# Nanobody mutations against a DUF952 domain-containing protein

The target is a DUF952 domain-containing protein from an Acidimicrobiales bacterium.

Target sequence: MLLHIISKSDLERAKASGEIAPPSLESEGFVHCSYPDQLLIPANQRFHGRSDLVALVLNPAAIAQPLVVEDSYGSGTSFPHVYGPIPMDAIDRVIDFQPEPDGSFVLPPALRDSSHPDPESS

Starting nanobody, numbered sequentially along the chain: EVQLVESGGGQVETGGSLRLSCQASGSTSSILGMAWFRQRPGKEREFVATIIWSDGSTTYGSSVKGRFTISRDNAKSTVYLQMNSLKPEDTAVYYCYAQQAYGNSWGQGTQVTVSS

The predicted pose of the binder on its target:
Amino acid sequence: MLLHIISKSDLERAKASGEIAPPSLESEGFVHCSYPDQLLIPANQRFHGRSDLVALVLNPAAIAQPLVVEDSYGSGTSFPHVYGPIPMDAIDRVIDFQPEPDGSFVLPPALRDSSHPDPESS
Amino acid sequence: EVQLVESGGGQVETGGSLRLSCQASGSTSSILGMAWFRQRPGKEREFVATIIWSDGSTTYGSSVKGRFTISRDNAKSTVYLQMNSLKPEDTAVYYCYAQQAYGNSWGQGTQVTVSS
């Protein structure tokens, strides 16, 4: 399950343009994505207290741009990055993503029933 | 499985041009798009360009936009990178990349050296 955190206003912009092209695509060269077991890392580091967000569930088979799992910032954790705009037809689900009263995020219930795939050898 | 072989690298003077090629073989019907990445000395790998296999649309890294052009031939198995107005900063190993629905493939890379 591939996830992307985006604001509701940026999702409306993507609907109008036909593609998801957040500011990171221009400034960093890629779209930030995550798997369910790492979603809260960017959520709590980059989006703390934001109440205007959704989590997009993306279909990787609809993404023809490079989808590269890498640790671009030396954090010790690799994240999926998409090197190009993501087409709107790659969106499987839109999940409301609200912080707790203290501004922190927990994994939404809708994402807890999708089991993490067995670890791949490597 | 897809195998990728780059060619066309070499040495060129500042302001010059080079054309890289990447030929895919194996399960090439599984390719959704192809791309070029590069790794400059002492730097992280950097995105250069992508071409979408189904519609031919392209995306470029900001450092190469307007100078580099990605293209494909009608065979769908080969992509090219036309590199114009080359700068010493373009000196890198250039890697071909193929995106598949259930994985990806990398080439071994080809060296491009731009002398001042």
């Amino acid at each position: 399950m591939l996830l992307h955190i985006i604001s509701k206003s940026d999702l409306e912009r993507a609907k109008a343009s036909g593609e998801i092209a957040p500011p990171s695509l221009e400034s960093e060269g890629f779209v930030h994505c995550s798997y369910p077991d790492q979603l809260l890392i960017p959520a709590n580091q980059r989006f703390h207290g934001r109440s205007d967000l959704v989590a997009l569930v993306l279909n990787p088979a609809a993404i023809a741009q490079p989808l590269v799992v890498e640790d671009s910032y030396g954090s010790g954790t690799s994240f999926p990055h998409v090197y190009g705009p993501i087409p709107m037809d790659a969106i499987d689900r839109v999940i409301d993503f609200q912080p707790e009263p203290d501004g922190s995020f927990v994994l939404p219930p809708a994402l807890r029933d999708s089991s993490h795939p067995d670890p791949e050898s490597s | 499985e897809v195998q990728l072989v780059e060619s066309g690298g070499g040495q060129v003077e500042t302001g010059g041009s080079l054309r890289l090629s990447c030929q895919a073989s194996g399960s090439t019907s599984s390719i959704l798009g192809m791309a070029w990445f590069r790794q400059r000395p002492g730097k992280e790998r950097e995105f250069v360009a992508t071409i979408i296999w189904s519609d031919g649309s392209t995306t470029y890294g900001s450092s190469v936009k307007g100078r580099f052009t990605i293209s494909r031939d009608n065979a769908k198995s080969t992509v090219y990178l036309q590199m114009n107005s080359l700068k010493p900063e373009d000196t890198a190993v250039y890697y071909c990349y193929a995106q598949q629905a259930y994985g990806n493939s990398w080439g071994q890379g080809t060296q491009v050296t731009v002398s001042s």

All structures and binding outcomes described here are computational predictions, not measurements.

## Round 1: Thr59 to Met

When Thr59 to Met is introduced into the binder's CDR2, predicted affinity for the target rises. The threonine only grazes target Pro85, whereas methionine lies against target Leu25, Tyr83 and Gly84. Its longer, nonpolar side chain probably reaches a hydrophobic patch that threonine is too short to cover. This variant becomes the parent sequence.

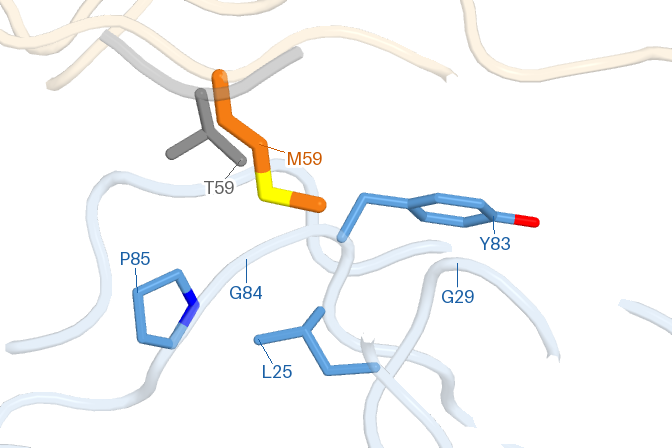
Thr59 to Met, with the old side chain in gray, the new one in orange, and target residues including Leu25, Tyr83, Gly84 and Pro85 in blue. Here and below, any dashes link polar atoms that lie close in one sampled model; a bond that most other predictions lack is treated as absent in the text.

## Round 2: Gln99 to Tyr and Asn104 to Ile

Gln99 to Tyr with Asn104 to Ile, both in CDR3, greatly weakens predicted affinity. In the parent, both residues hydrogen-bond to the backbone of target Leu67, and Gln99 also contacts target Ala64 and Gln65. The variant cannot be placed reliably on the target. Isoleucine has no side-chain hydrogen-bonding group and tyrosine is bulkier than glutamine, so either could disrupt this polar attachment. The parent sequence is retained.

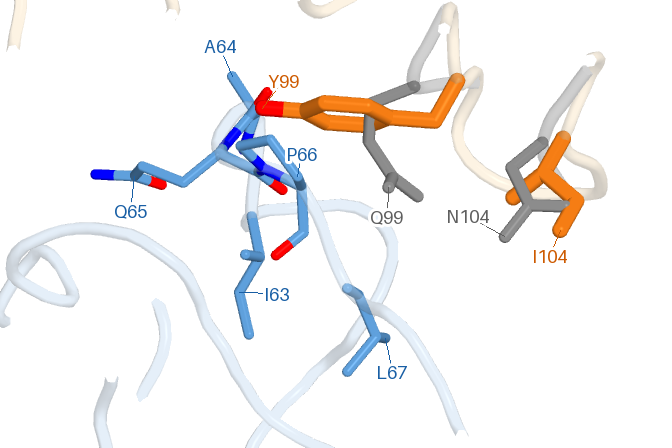
Gln99 to Tyr and Asn104 to Ile, overlaid on the parent's pose near target Ile63 through Leu67.

## Round 3: Gln99 to Lys and Ala101 to Ser

With Gln99 to Lys and Ala101 to Ser in CDR3, the binder is predicted to bind more avidly. Lys99 gives up glutamine's hydrogen bond to the target Leu67 backbone and bonds instead to the backbone of target Pro60 and Ile63, while still resting against Ala64 and Leu67. Ser101 only brushes target Pro60 and Ala61, where alanine sat against Ala61. Binder Phe37 gains contact with target Val68.

Lysine's amino group suits exposed backbone carbonyls and may explain the gain, although the mutations are not tested separately. Both enter the parent sequence.

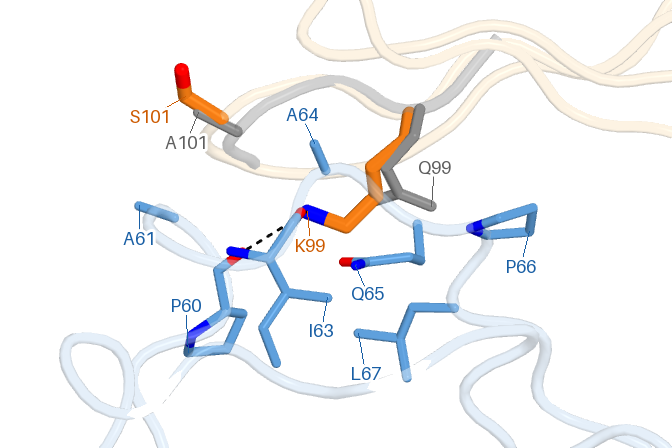
Gln99 to Lys and Ala101 to Ser, with target Pro60, Ala61, Ile63, Ala64 and Leu67.

## Round 4: Ile52 to Ser and Met59 to Trp

Evaluated together, the CDR2 mutations Ile52 to Ser and Met59 to Trp give stronger predicted binding than the parent sequence. Ile52 contacts target Ala64 and Gln65, while serine just skims Ala64. Trp59 keeps methionine's contacts with target Leu25 and Gly84 and exchanges Tyr83 for Pro85. Binder Leu32 also gains contact with target Ala61.

The broad indole ring plausibly suits this leucine, glycine and proline surface, and the smaller serine may let neighboring residues settle closer. Neither contribution is isolated, and both mutations are carried forward.

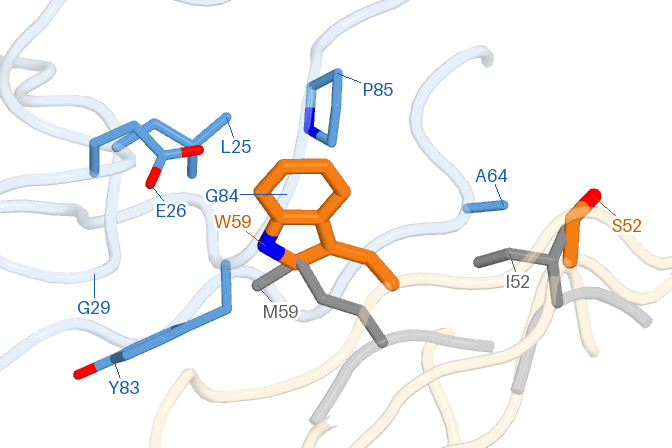
Met59 to Trp and Ile52 to Ser, with target Leu25, Ala64, Tyr83, Gly84 and Pro85.

## Round 5: Thr50 to Ile

When Thr50 to Ile is placed in CDR2, predicted affinity falls. Threonine sits against target Pro66, and isoleucine keeps that contact while adding Gln65. The contacts alone do not explain the loss, though the larger side chain may fit less comfortably or the hydroxyl may be missed. Thr50 stays in the parent sequence.

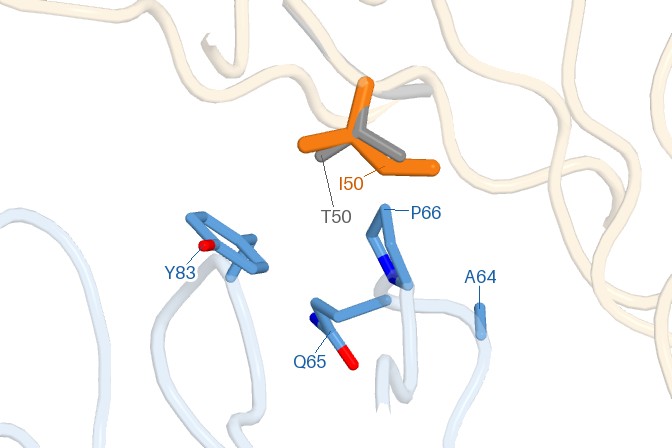
Thr50 to Ile, with target Ala64, Gln65, Pro66 and Tyr83.

## Round 6: Gly33 to Asp and Ser101 to Leu

Gly33 to Asp in CDR1, combined with Ser101 to Leu in CDR3, sharply weakens predicted affinity. In the parent, Gly33 lightly touches target Ala64 and Ser101 lightly touches target Ala61. No dependable binding arrangement emerges for the variant. Aspartate may force bulk and charge into the space beside Ala64, but an effect of leucine cannot be excluded. Neither mutation is kept.

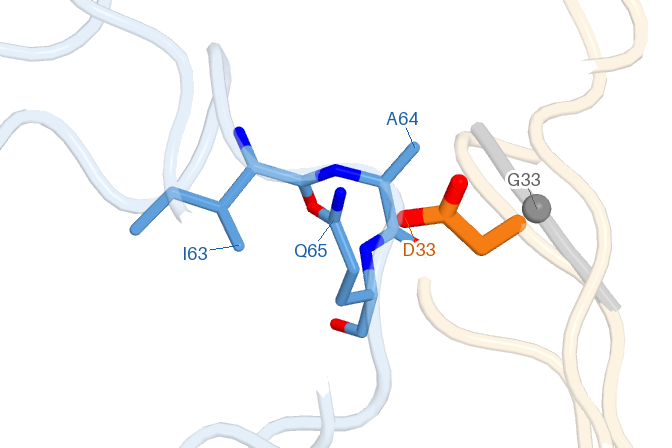
Gly33 to Asp, overlaid on the parent's pose beside target Ile63, Ala64 and Gln65.

## Round 7: Ser52 to Ile and Lys99 to Val

With Ser52 to Ile in CDR2 and Lys99 to Val in CDR3, the binder is expected to bind far less avidly. Ile52 restores its earlier contacts with target Ala64 and Gln65. Val99 touches target Ala64 and Pro66, but lacks lysine's hydrogen bonds to the Pro60 and Ile63 backbone. Binder Asn104 also loses its bond to target Leu67, and binder Leu32 loses contact with target Ala61.

Because earlier parents tolerate Ile52, the short, nonpolar valine is the likelier cause. The parent sequence is unchanged.

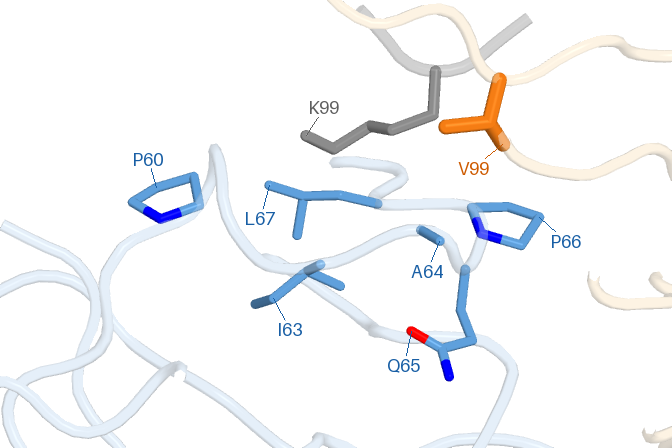
Lys99 to Val, with target Pro60 and Ile63 through Leu67.

## Round 8: Ser52 to His and Ser101 to Asp

The variant carrying Ser52 to His and Ser101 to Asp is predicted to bind about as strongly as the parent sequence. In CDR2, His52 makes fuller contact with target Ala64 than serine does. In CDR3, Asp101 replaces a glancing contact with a backbone-to-backbone hydrogen bond to target Ala61, which does not directly use its carboxylate. Both positions appear to tolerate these polar residues without net benefit, and the parent keeps its serines.

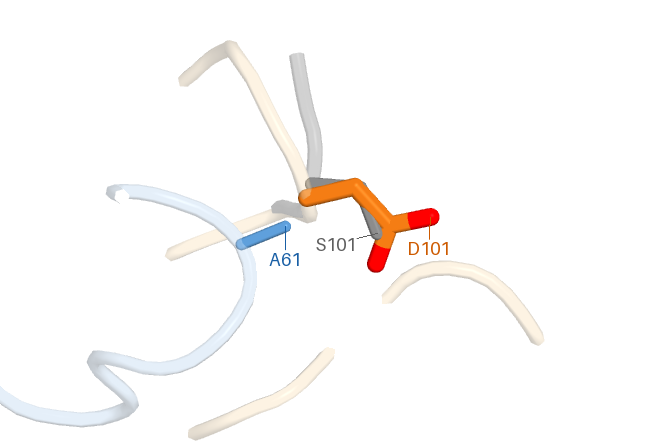
Ser101 to Asp, beside target Ala61.

## Round 9: Leu32 to Gln and Gly33 to Gln

When Leu32 to Gln and Gly33 to Gln are introduced into CDR1, predicted affinity drops steeply. The parent's Leu32 rests against target Ala61 and Ala64, with Gly33 just reaching Ala64, whereas the variant's position on the target is uncertain. Polar amides may be a poor match for these alanines, and position 33 may lack room for a long side chain. The pair is not carried forward.

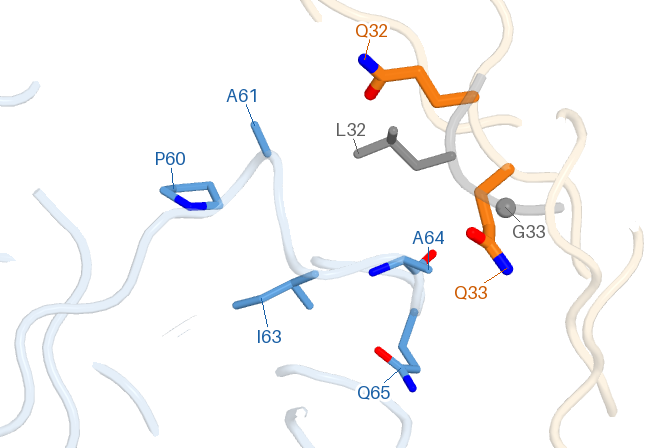
Gly33 to Gln and Leu32 to Gln, with target Pro60, Ala61, Ile63, Ala64 and Gln65.

## Round 10: Leu32 to Ala and Ser101 to Asn

Leu32 to Ala with Ser101 to Asn leaves predicted affinity essentially as it is. Ala32 retains contact with target Ala64 but no longer reaches Ala61. Asn101 sits more closely against target Ala61 than serine does and forms a backbone-to-backbone hydrogen bond with it. Binder Ala35 gains contact with target Pro66.

These gains may offset the loss, or both positions may simply be permissive. Either way, leucine at 32 appears replaceable in this context. The parent sequence stays as it is.

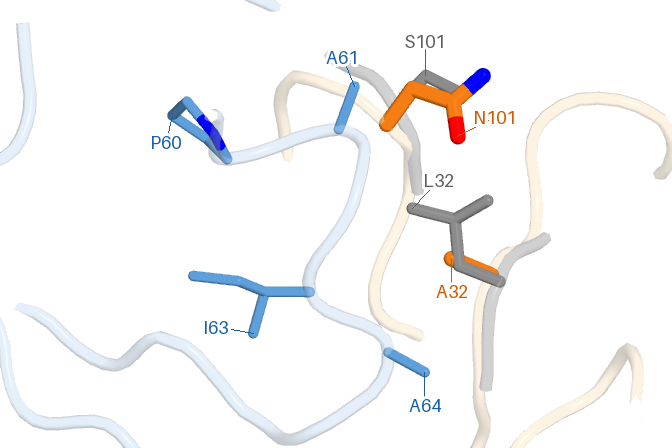
Leu32 to Ala and Ser101 to Asn, with target Pro60, Ala61, Ile63 and Ala64.

## Round 11: Tyr97 to Gly

With Tyr97 to Gly in CDR3, the binder is predicted to bind less avidly. Tyrosine lies against target Pro66 and hydrogen-bonds to the Leu67 backbone, while glycine makes no consistent target contact. Binder Ala35, Ser101 and Tyr102 pick up contacts with target Pro66, Ala61 and Pro60, respectively. These apparently cannot replace a residue that supplies both a ring and a hydrogen bond, and Tyr97 is retained.

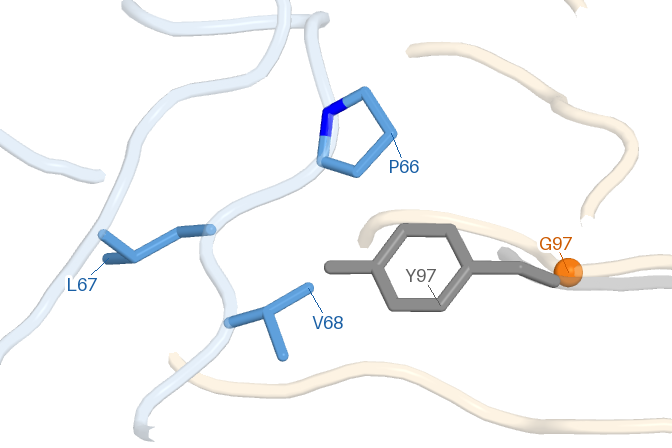
Tyr97 to Gly, with target Pro66, Leu67 and Val68.

## Round 12: Trp59 to Glu and Ser101 to Val

Evaluated as a pair, Trp59 to Glu and Ser101 to Val give much weaker predicted binding than the parent sequence. Glu59 keeps contact with target Pro85 but loses Leu25 and Gly84. Val101, like serine, only grazes target Ala61. The contact changes point to position 59, where a carboxylate would cover the nonpolar patch poorly and might be repelled by nearby target Glu26, although valine's share is unresolved. Both mutations are discarded.

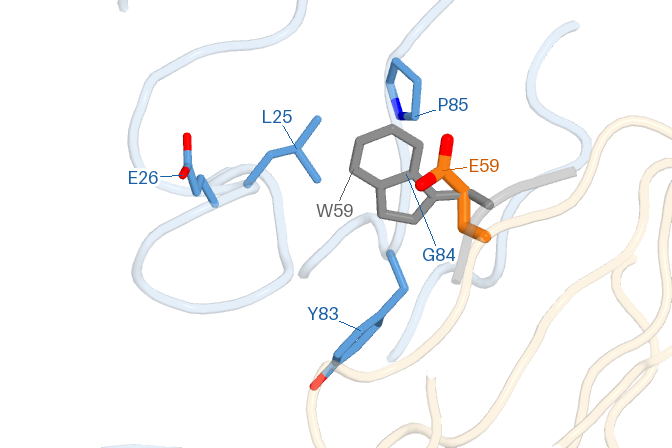
Trp59 to Glu, with target Leu25, Glu26, Tyr83, Gly84 and Pro85.

## Round 13: Lys99 to Trp

When Lys99 to Trp is introduced alone, predicted affinity falls sharply. The parent's lysine runs along target Ile63, Ala64 and Leu67 and hydrogen-bonds to the Pro60 and Ile63 backbone. With tryptophan, no convincing complex is obtained. A rigid, bulky ring probably cannot follow the path available to slender, polar-tipped lysine or glutamine. Lys99 remains in the parent sequence.

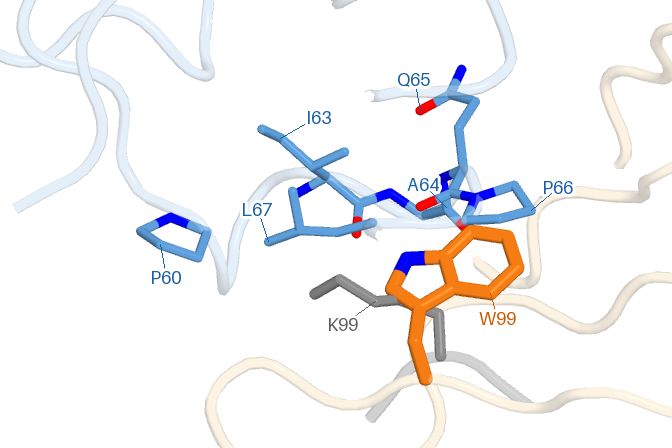
Lys99 to Trp, overlaid on the parent's pose near target Pro60 and Ile63 through Leu67.

## Round 14: Tyr97 to Arg

Tyr97 to Arg greatly weakens predicted affinity. Tyrosine's contacts with target Pro66 and the Leu67 backbone give way to a complex too uncertain to interpret. Arginine can donate hydrogen bonds, yet it fares worse than glycine. This suggests that placing a long, charged side chain here carries a cost beyond losing the ring. The parent sequence is retained.

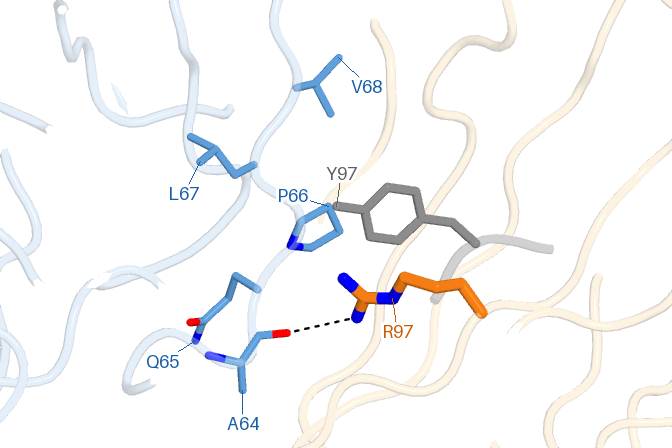
Tyr97 to Arg, with target Ala64 through Val68.

## Round 15: Tyr97 to Leu and Lys99 to Ile

With Tyr97 to Leu and Lys99 to Ile, the binder is expected to bind far less avidly. The variant finds no reliable placement, and neither new side chain could reproduce the parent's hydrogen bonds to the backbone of target Pro60, Ile63 and Leu67. Hydrophobicity alone seems insufficient for this part of CDR3, although the two effects cannot be separated. Neither mutation is adopted.

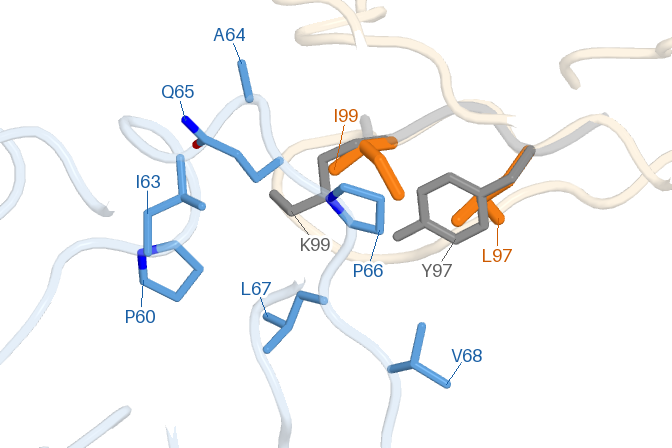
Lys99 to Ile and Tyr97 to Leu, overlaid on the parent's pose near target Pro60 and Ile63 through Val68.

## Round 16: Gly33 to Asn

Evaluated alone, Gly33 to Asn gives much weaker predicted binding than the parent sequence. Where glycine only skims target Ala64, asparagine contacts Ala64, Gln65 and Pro66. However, binder Leu32 loses target Ala61 and binder Lys99 loses its contact with target Ala64. The added side chain probably wedges its neighbors away from the target, and similar crowding would fit the aspartate and glutamine variants. Gly33 is kept.

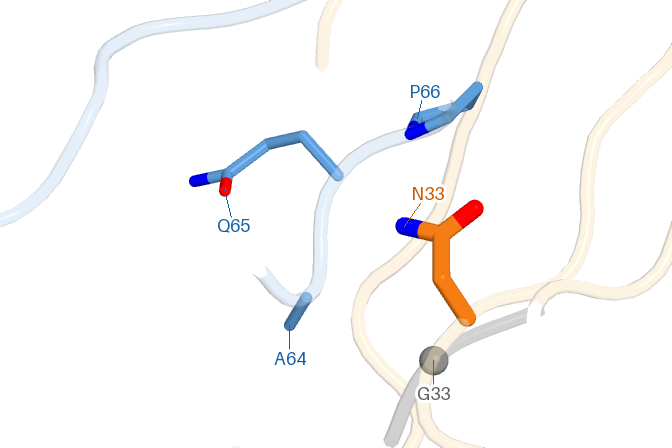
Gly33 to Asn, with target Ala64, Gln65 and Pro66.

## The final design

The best design overall comes from round 4. It carries Ile52 to Ser, Thr59 to Trp, Gln99 to Lys and Ala101 to Ser relative to the starting nanobody. Its predicted binding is far better than at the start, and its interface is modelled with confidence.

Final sequence: EVQLVESGGGQVETGGSLRLSCQASGSTSSILGMAWFRQRPGKEREFVATISWSDGSTWYGSSVKGRFTISRDNAKSTVYLQMNSLKPEDTAVYYCYAKQSYGNSWGQGTQVTVSS

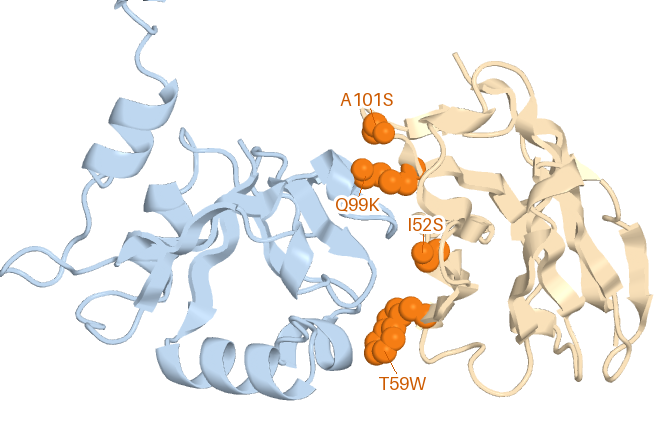
The whole final complex, with the target in pale blue, the binder in pale orange and side chains that differ from the start as orange spheres.

## What this target wants from a binder

The predictions favor hydrogen bonds to the target backbone between Pro60 and Leu67, supported by nonpolar contacts. Binder position 99 favors a long, slender side chain with a polar tip, with lysine in the best design reaching the Pro60 and Ile63 backbone. Position 97 favors tyrosine, which covers target Pro66 and joins binder Asn104 in bonding to the Leu67 backbone. Position 59 favors a large hydrophobic residue, tryptophan or methionine, against target Leu25 and Gly84.

The nanobody framework also contributes, although these residues are never mutated. Binder Phe37, Phe47 and Trp106 together cover target Pro66, Val68 and Tyr83, and binder Arg45 forms a salt bridge with target Glu70.

Binder positions 32, 52 and 101 appear more forgiving, accepting leucine or alanine at 32, serine, histidine or isoleucine at 52, and small or polar residues at 101. The predictions favor keeping Gly33 and Thr50, where larger residues add contacts yet weaken modelled binding. They argue against aromatic residues at 99 and against glycine or arginine at 97. On the evidence of paired mutations only, they also disfavor branched aliphatic residues at 99 and glutamate at 59.